Design review of an antibody Fv against a Bacteroides glycosyltransferase

The target was a Bacteroides glycosyltransferase, possibly a single domain of it: MIAPLLSIITVNYNNKSGLIRTLNSIKNQESVFFEHIIIDANSTDGSKDAILLYEKEITFPLYWVSEPDNGIYDGMNKGIKQAHGEYLFFLNSGDTLISNTILQEIAFRW

The starting design was an Fv with a heavy and a light variable domain: VH: QVQLKQSGAELVRPGASVKLSCKASGYTFTNDLVNWLKKRPGQGLEWIARIYLRGGKAYYNENFKDKATLTAEKSSSNVYMQLSSLTSEDSAVYFCARPKPRDSSDESSNKQVWGTGTTVTVSS VL: DIVMTQSQKFMSTSGGDRVSITCKTSQNIYNAVAWFQQKPGQSPKLLIYSASTRDTGVSDRFTGSGSGTEFIFTISYAQSEDLADYFCHQRVTIVPTFGAGTKLELK

The predicted pose of the binder on its target:
């Protein structure tokens, strides 16, 4: 009731270009109550700077952290622990949403 | 037991400010999301704002952004809402509430929790 | 914001009867409606979510139906313990909104 409907979880490691595509597709989504969680595995390719810029551009809730991990499953588990949404949606770096309304369509149809 | 204890009733004058508190107990208070809501007789609940405790960032209903300010104090497990420039329209019962956590092994903490409410009365 | 309208402010029951409460929304929200019960001096209690799904431990006397812009909450056999305020709610949009409530009273 008083939490986001969706938690989008993005795991990233040294994939700055893919991350930027993912972030752009999320920030353009139509109004749905969601939060975004980014788990970066201590990337060294400028991914952290891309997340900082993204944080300044968005108005929806964002949590992010950059720290070493033990692989993609560790990153996904870190994301789950931070999530408040009723539904979880993994959209890892490089994945994109195909339209500006897809999250709204998912939320309203399920 | 998981609880949100709210501060006592307030009788305040028009134009004053008031700071309401919401104290969590019986669970870990570091990753919670706390909402504040307003209830007036004959009207529906109104969502005021929410605060994410891990970073202290708050998100406001546009209608309340100049009225309410949320803060959190992790060391005391408190969330606060300050209401400013009070008018009679601000007389209401105010609730804090936590959503159901996603992943809790404790059955008693695996549900949404509401405070008992704080009545604010702005005198005429 | 999505306006949630409960046209009945009060409903009366003599006990044992069927009570239905309607909630209309200002736009299509598919099945994304919740119903709450609030008794005097208590915090709201979630009864129904996703229009028709009962929350854990909620009596099967409480049912929900509808989709789109019109939703119905039904108590199939009203009891004295059901005397309360009932309101609909949506949380799909960034600003969650609530109906004004319908108070169930004894005739």
């Amino acid at each position: 009731m008083i939490a986001p409907l969706l938690s989008i979880i993005t795991v990233n490691y040294n994939n700055k270009s893919g991350l930027i595509r993912t972030l752009n597709s999320i920030k353009n989504q139509e109004s749905v109550f969601f939060e975004h969680i980014i788990i970066d595995a201590n990337s060294t390719d400028g991914s952290k700077d891309a997340i900082l810029l993204y944080e300044k551009e968005i108005t929806f809730p964002l949590y992010w952290v950059s720290e070493p991990d033990n692989g993609i499953y560790d990153g996904m588990n870190k994301g789950i622990k931070q999530a408040h949404g009723e539904y979880l949606f993994f959209l890892n770096s490089g994945d994109t949403l195909i339209s500006n309304t897809i999250l709204q369509e998912i939320a309203f149809r399920w | 037991q998981v609880q949100l204890k709210q501060s006592g009733a307030e009788l305040v004058r028009p134009g004053a400010s008031v700071k309401l508190s919401c104290k969590a107990s019986g669970y870990t208070f570091t990753n919670d999301l706390v909402n504040w809501l307003k209830k007036r007789p004959g009207q529906g609940l109104e969502w005021i704002a929410r605060i994410y405790l891990r970073g202290g960032k708050a998100y406001y209903n546009e209608n309340f952004k100049d009225k309410a300010t949320l803060t959190a104090e992790k060391s005391s497990s408190n969330v606060y809402m300050q209401l400013s420039s009070l008018t009679s329209e601000d007389s209401a019962v105010y609730f804090c509430a936590r959503p159901k956590p996603r992943d809790s092994s404790d059955e008693s903490s695996n549900k949404q929790v509401w405070g008992t409410g704080t009545t604010v009365t702005v005198s005429s | 914001d999505i306006v949630m309208t409960q046209s009945q402010k009060f409903m009366s029951t003599s006990g044992g009867d069927r009570v239905s409460i309607t909630c209309k929304t200002s736009q299509n929200i598919y099945n994304a409606v919740a119903w709450f019960q609030q008794k005097p001096g208590q915090s709201p209690k979630l009864l129904i979510y996703s229009a028709s799904t009962r929350d854990t431990g909620v009596s099967d006397r409480f049912t929900g139906s509808g989709s789109g812009t019109e939703f119905i909450f039904t108590i199939s056999y009203a009891q004295s313990e059901d005397l309360a305020d009932y309101f609909c709610h949506q949380r799909v949009t960034i600003v969650p909104t609530f109906g004004a409530g319908t108070k169930l009273e004894l005739k």

The site centred on the target's N-terminal residues M1 to L5, flanked by F33, E35 and P61 to Y63, and by the stretch from Q82 to L88. The heavy CDRs covered much of this surface, while the light chain met M1, F33, E86 and the helical residue F108. Numbering runs sequentially along each chain and follows no antibody scheme.

All structures and outcomes described here were computed, and none was measured in an experiment. Each mutant was made from the best design so far and compared with it, and a mutation was carried forward only if it came out ahead.

The first mutant was light R91L in CDR-L3, where the arginine lay against target M1 and L5 and formed a salt bridge with E86. Predicted binding was unchanged. The leucine touched target M1, A3 and F33, and several heavy-chain contacts shifted. New nonpolar contact may have offset the lost charge pair.

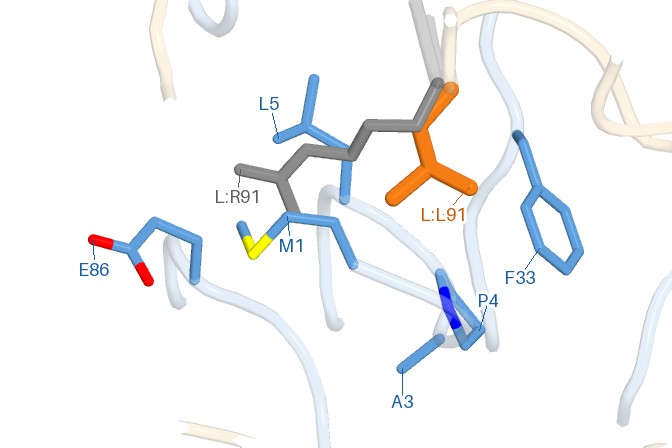
Light R91L near target M1, A3, F33 and E86, with the old side chain in gray, the new one in orange and target residues in blue. These views use one predicted model apiece and draw its polar contacts as dashes; only those that persist from model to model count as bonds in the text.

Heavy Y59L replaced a CDR-H2 tyrosine that rested on target P61. This mutant was predicted to bind worse, and it could not be placed reliably on the target. Aromatic rings stack well against proline, and leucine probably lacked the flat face and reach to do the same job.

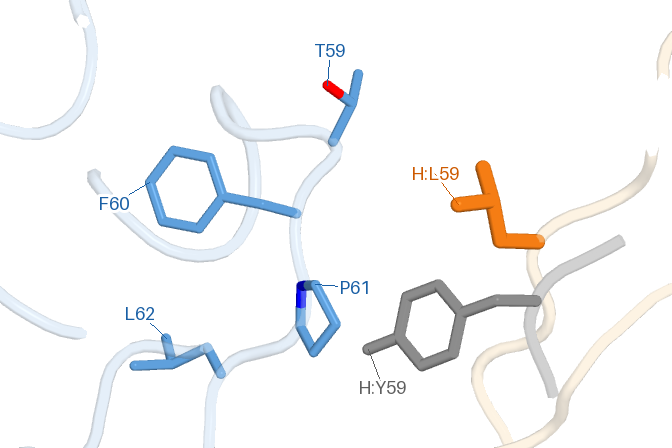
Heavy Y59L with target T59, F60, P61 and L62.

Light N28Q lengthened a CDR-L1 side chain that only grazed target F108. The modelled interface was no better or worse. Glutamine stayed just as marginal, suggesting that a slightly longer amide had little to gain at this edge.

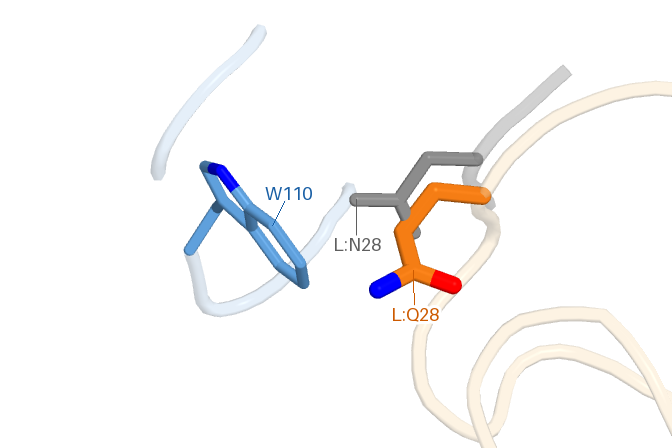
Light N28Q with target W110.

In CDR-H3, heavy R102P removed an arginine that lay along target A83, H84 and L88 and hydrogen-bonded to the backbone of G85 and E86. The mutant performed about equally in silico. Proline gave up those bonds but sat against target Q82, A83 and H84, and heavy N31 gained a hydrogen bond to Q82. These contacts, perhaps with a stiffer loop, may have compensated.

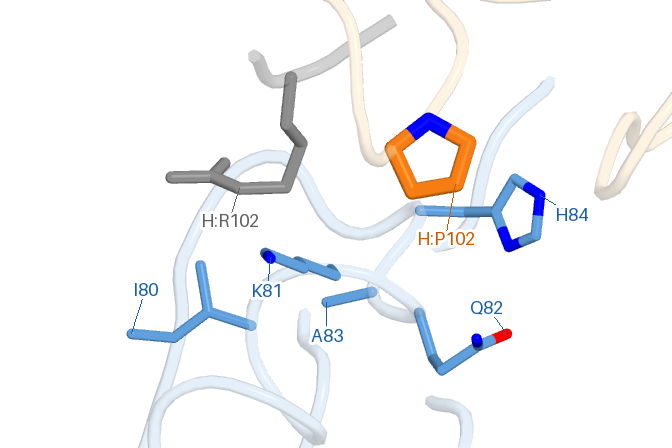
Heavy R102P with target Q82, A83 and H84, the old binder laid onto the new pose.

Heavy R102S took the same arginine away from the target's A83 to L88 stretch. Predicted binding was reduced, and the complex had no dependable arrangement. Since proline had been tolerated, loss of charge alone was an unlikely cause. Serine probably offered too little surface to replace either the arginine's long chain or the proline's ring.

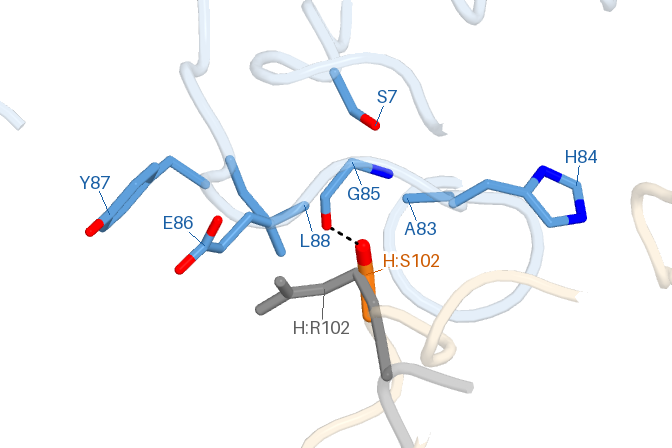
Heavy R102S with target A83, H84, G85, E86 and L88.

Light Y30L changed the CDR-L1 tyrosine that leaned on target F108. It made no appreciable difference to predicted binding. Leucine kept that contact and also reached target R109, so nonpolar bulk seemed sufficient here without an aromatic ring.

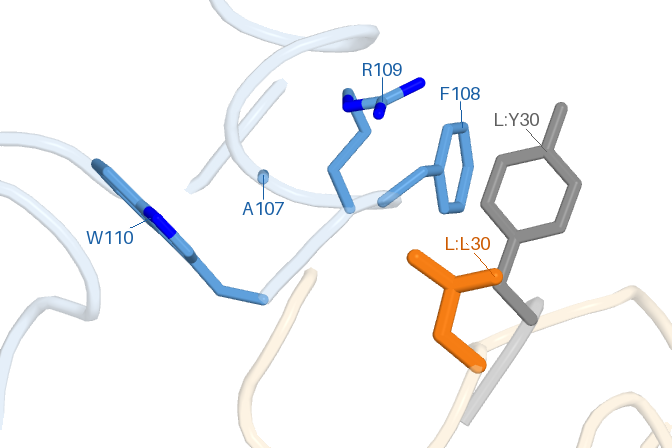
Light Y30L with target F108 and R109.

Light I94Q put an amide in place of a CDR-L3 isoleucine that brushed target V32 and F33. The mutant was predicted to bind better and became the best design so far. Glutamine itself made only faint contact with V32, F33 and F60. Elsewhere, heavy K57 gained a salt bridge with target E55, while heavy R102 and light R91 each lost some contact with E86. A polar group may have suited this loosely filled spot, but the contacts did not clearly explain the gain.

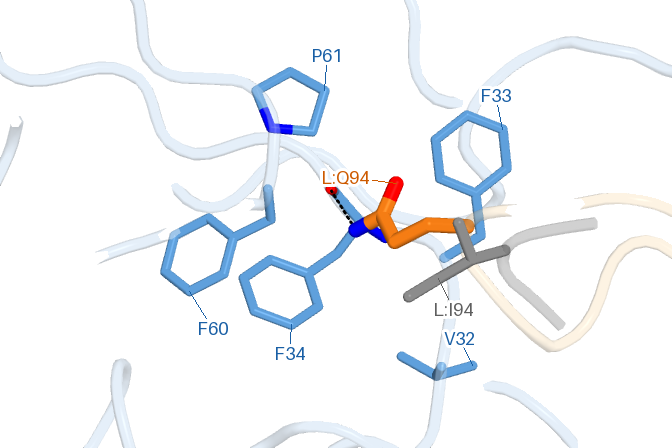
Light I94Q with target V32, F33, F34 and F60.

With light Q94 in place, heavy A97M enlarged an alanine at the base of CDR-H3 that scarcely reached target I2. Predicted binding stayed level. Methionine made firm contact with I2, as did heavy L37 and light P96 and F98, yet the extra enclosure brought no evident benefit.

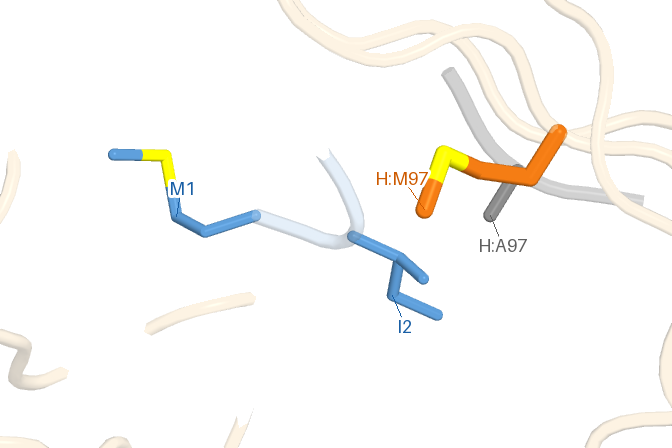
Heavy A97M with target M1 and I2.

Light I29L swapped a CDR-L1 isoleucine, by then only just in touch with target F108, for its isomer. The result was a tie in silico. Leucine remained equally peripheral, as might be expected of so conservative a change, although heavy Q112 picked up contact with target I2.

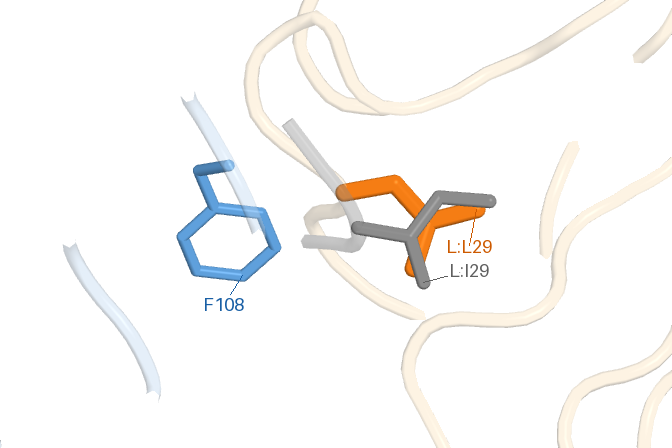
Light I29L with target F108.

Light H89F replaced the CDR-L3 histidine lying against target M1. Predicted binding was again unchanged. Phenylalanine touched both M1 and I2, heavy L37 and W114 closed on I2, and heavy Q112 hydrogen-bonded to the M1 backbone. The contacts did not show why this fuller packing gave no advantage.

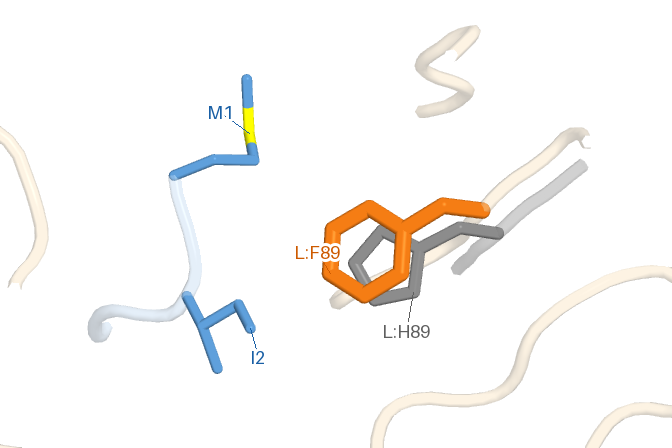
Light H89F with target M1 and I2.

Heavy L33R introduced a charge in CDR-H1, where the leucine sat against target A3 and H84. The modelled interface deteriorated sharply, and no trustworthy binding geometry emerged. A long, charged side chain was probably hard to accommodate in this snug central position, with no acidic residue among the leucine's partners to pair with it.

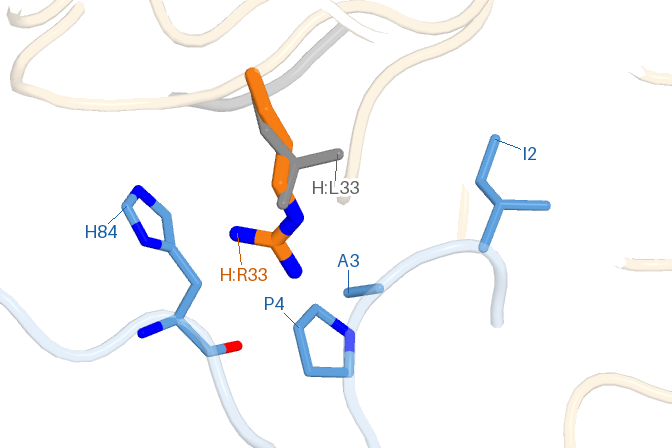
Heavy L33R with target I2, A3, P4 and H84, the mutant laid onto the earlier design's pose.

Light Q94F revisited the glutamine that skimmed target V32, F33 and F60. The mutant neither outperformed nor underperformed in silico, so glutamine stayed. Phenylalanine settled against target P61, and the salt bridge from heavy K57 to target E55 disappeared. As both residues did about as well, neither polarity nor that salt bridge looked essential to the earlier gain over isoleucine.

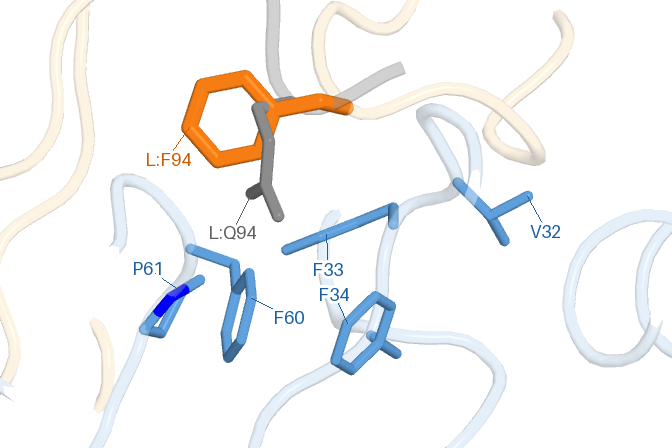
Light Q94F with target V32, F33, F60 and P61.

Heavy P99V altered the CDR-H3 proline that contacted target I2 and A3. Predicted binding was improved, and the mutation was carried forward. Valine kept both partners and added H84. Heavy L33 reached target P4, heavy P101 took over contact with H84 from R102, and R102 formed a backbone-to-backbone hydrogen bond with A83, though the K57 salt bridge was lost. Removing the proline ring probably let the loop settle more closely while keeping a compact nonpolar side chain.

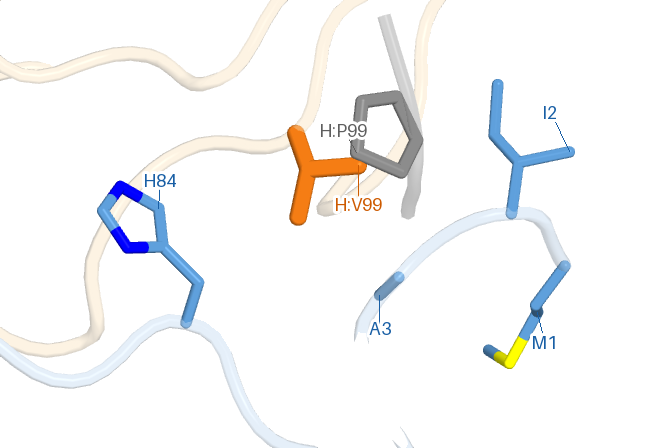
Heavy P99V with target I2, A3 and H84.

Light P96L, added to light I94Q and heavy P99V, changed a CDR-L3 proline that had no consistent contact with the target. The modelled interface improved by a large margin, making this the best design so far. Leucine reached both target I2 and F33. Heavy N31 gained contacts with target Y63 and Q82, and heavy Y52 with L62, while heavy R54 lost its hydrogen bond to the Q82 backbone. The leucine probably filled a vacant space between the two hydrophobic residues, which extra contact with I2 in earlier mutants had not done.

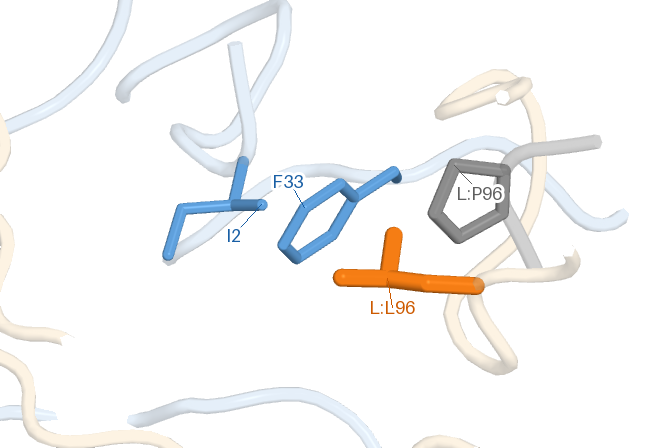
Light P96L with target I2 and F33.

Heavy Y52D replaced a CDR-H2 tyrosine that hydrogen-bonded to target E35 and spread across P61, L62, Y63 and H84. The mutant underperformed in silico. Aspartate retained only a trace of contact with L62, and heavy N31 lost its side-chain contacts with Y63 and Q82. A new salt bridge from heavy R54 to E35 did not make up for this. The likely costs were the missing ring and an acid placed near E35.

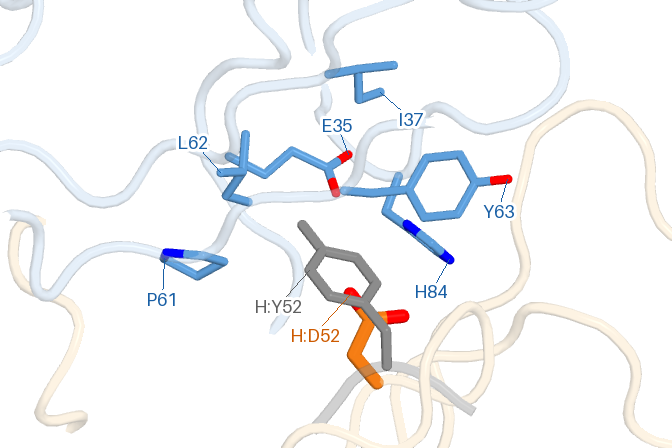
Heavy Y52D with target E35, P61, L62, Y63 and H84.

Light Y49D changed a framework tyrosine that lay against target M1. It was predicted to bind worse. Aspartate lost that contact and sat close to the similarly charged target E86, while heavy Y52 drew away from L62 and Y63. Charge repulsion and poorer cover for the methionine probably both contributed.

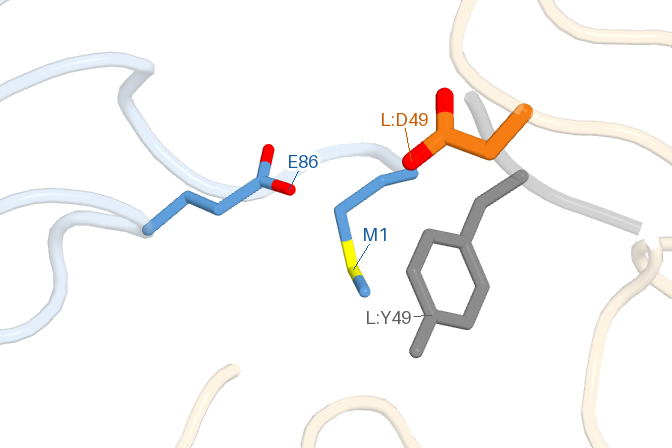
Light Y49D with target M1 and E86.

The best design overall carried heavy P99V and light I94Q/P96L. It was predicted to bind far better than the start, and its interface was modelled with confidence: VH: QVQLKQSGAELVRPGASVKLSCKASGYTFTNDLVNWLKKRPGQGLEWIARIYLRGGKAYYNENFKDKATLTAEKSSSNVYMQLSSLTSEDSAVYFCARVKPRDSSDESSNKQVWGTGTTVTVSS VL: DIVMTQSQKFMSTSGGDRVSITCKTSQNIYNAVAWFQQKPGQSPKLLIYSASTRDTGVSDRFTGSGSGTEFIFTISYAQSEDLADYFCHQRVTQVLTFGAGTKLELK

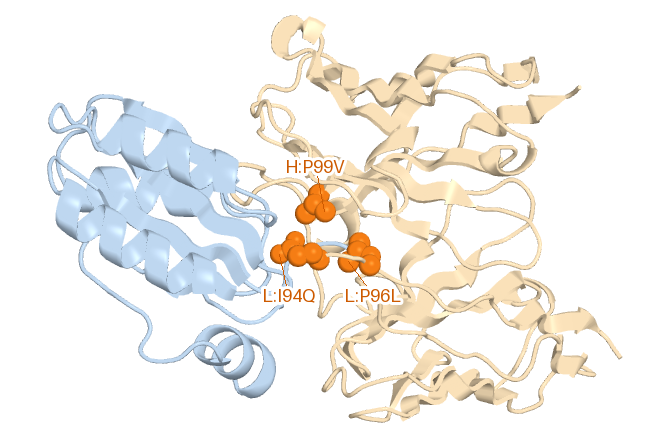
The final complex, with the target in pale blue, the binder in pale orange and the side chains that differ from the start as orange spheres.

For this target, the predictions favor a nonpolar seat for the N-terminus that also extends to F33. Leucine at light 96 linked target I2 to F33, valine at heavy 99 spanned I2, A3 and H84, and leucine at heavy 33 lay against P4 and H84. Further bulk around I2, from heavy 97 or light 89, brought no predicted gain in the design where it was tried.

Around that core, the predictions favor tyrosines at heavy 52 and 59 over the target's P61 to Y63 stretch, and at light 49 against M1. Heavy 102 appeared to need a side chain able to cover target A83 and its neighbours, which arginine and proline both did. At light 94, glutamine and phenylalanine were comparable, and in the final model glutamine hydrogen-bonded to the backbone of target V32 and F34. Light 91 tolerated leucine, and light 28 to 30 were indifferent to the modest changes tried near target F108.

The predictions argue against arginine at heavy 33, serine at heavy 102, leucine at heavy 59, and replacing the tyrosines at heavy 52 or light 49 with acids near the target's E35 and E86.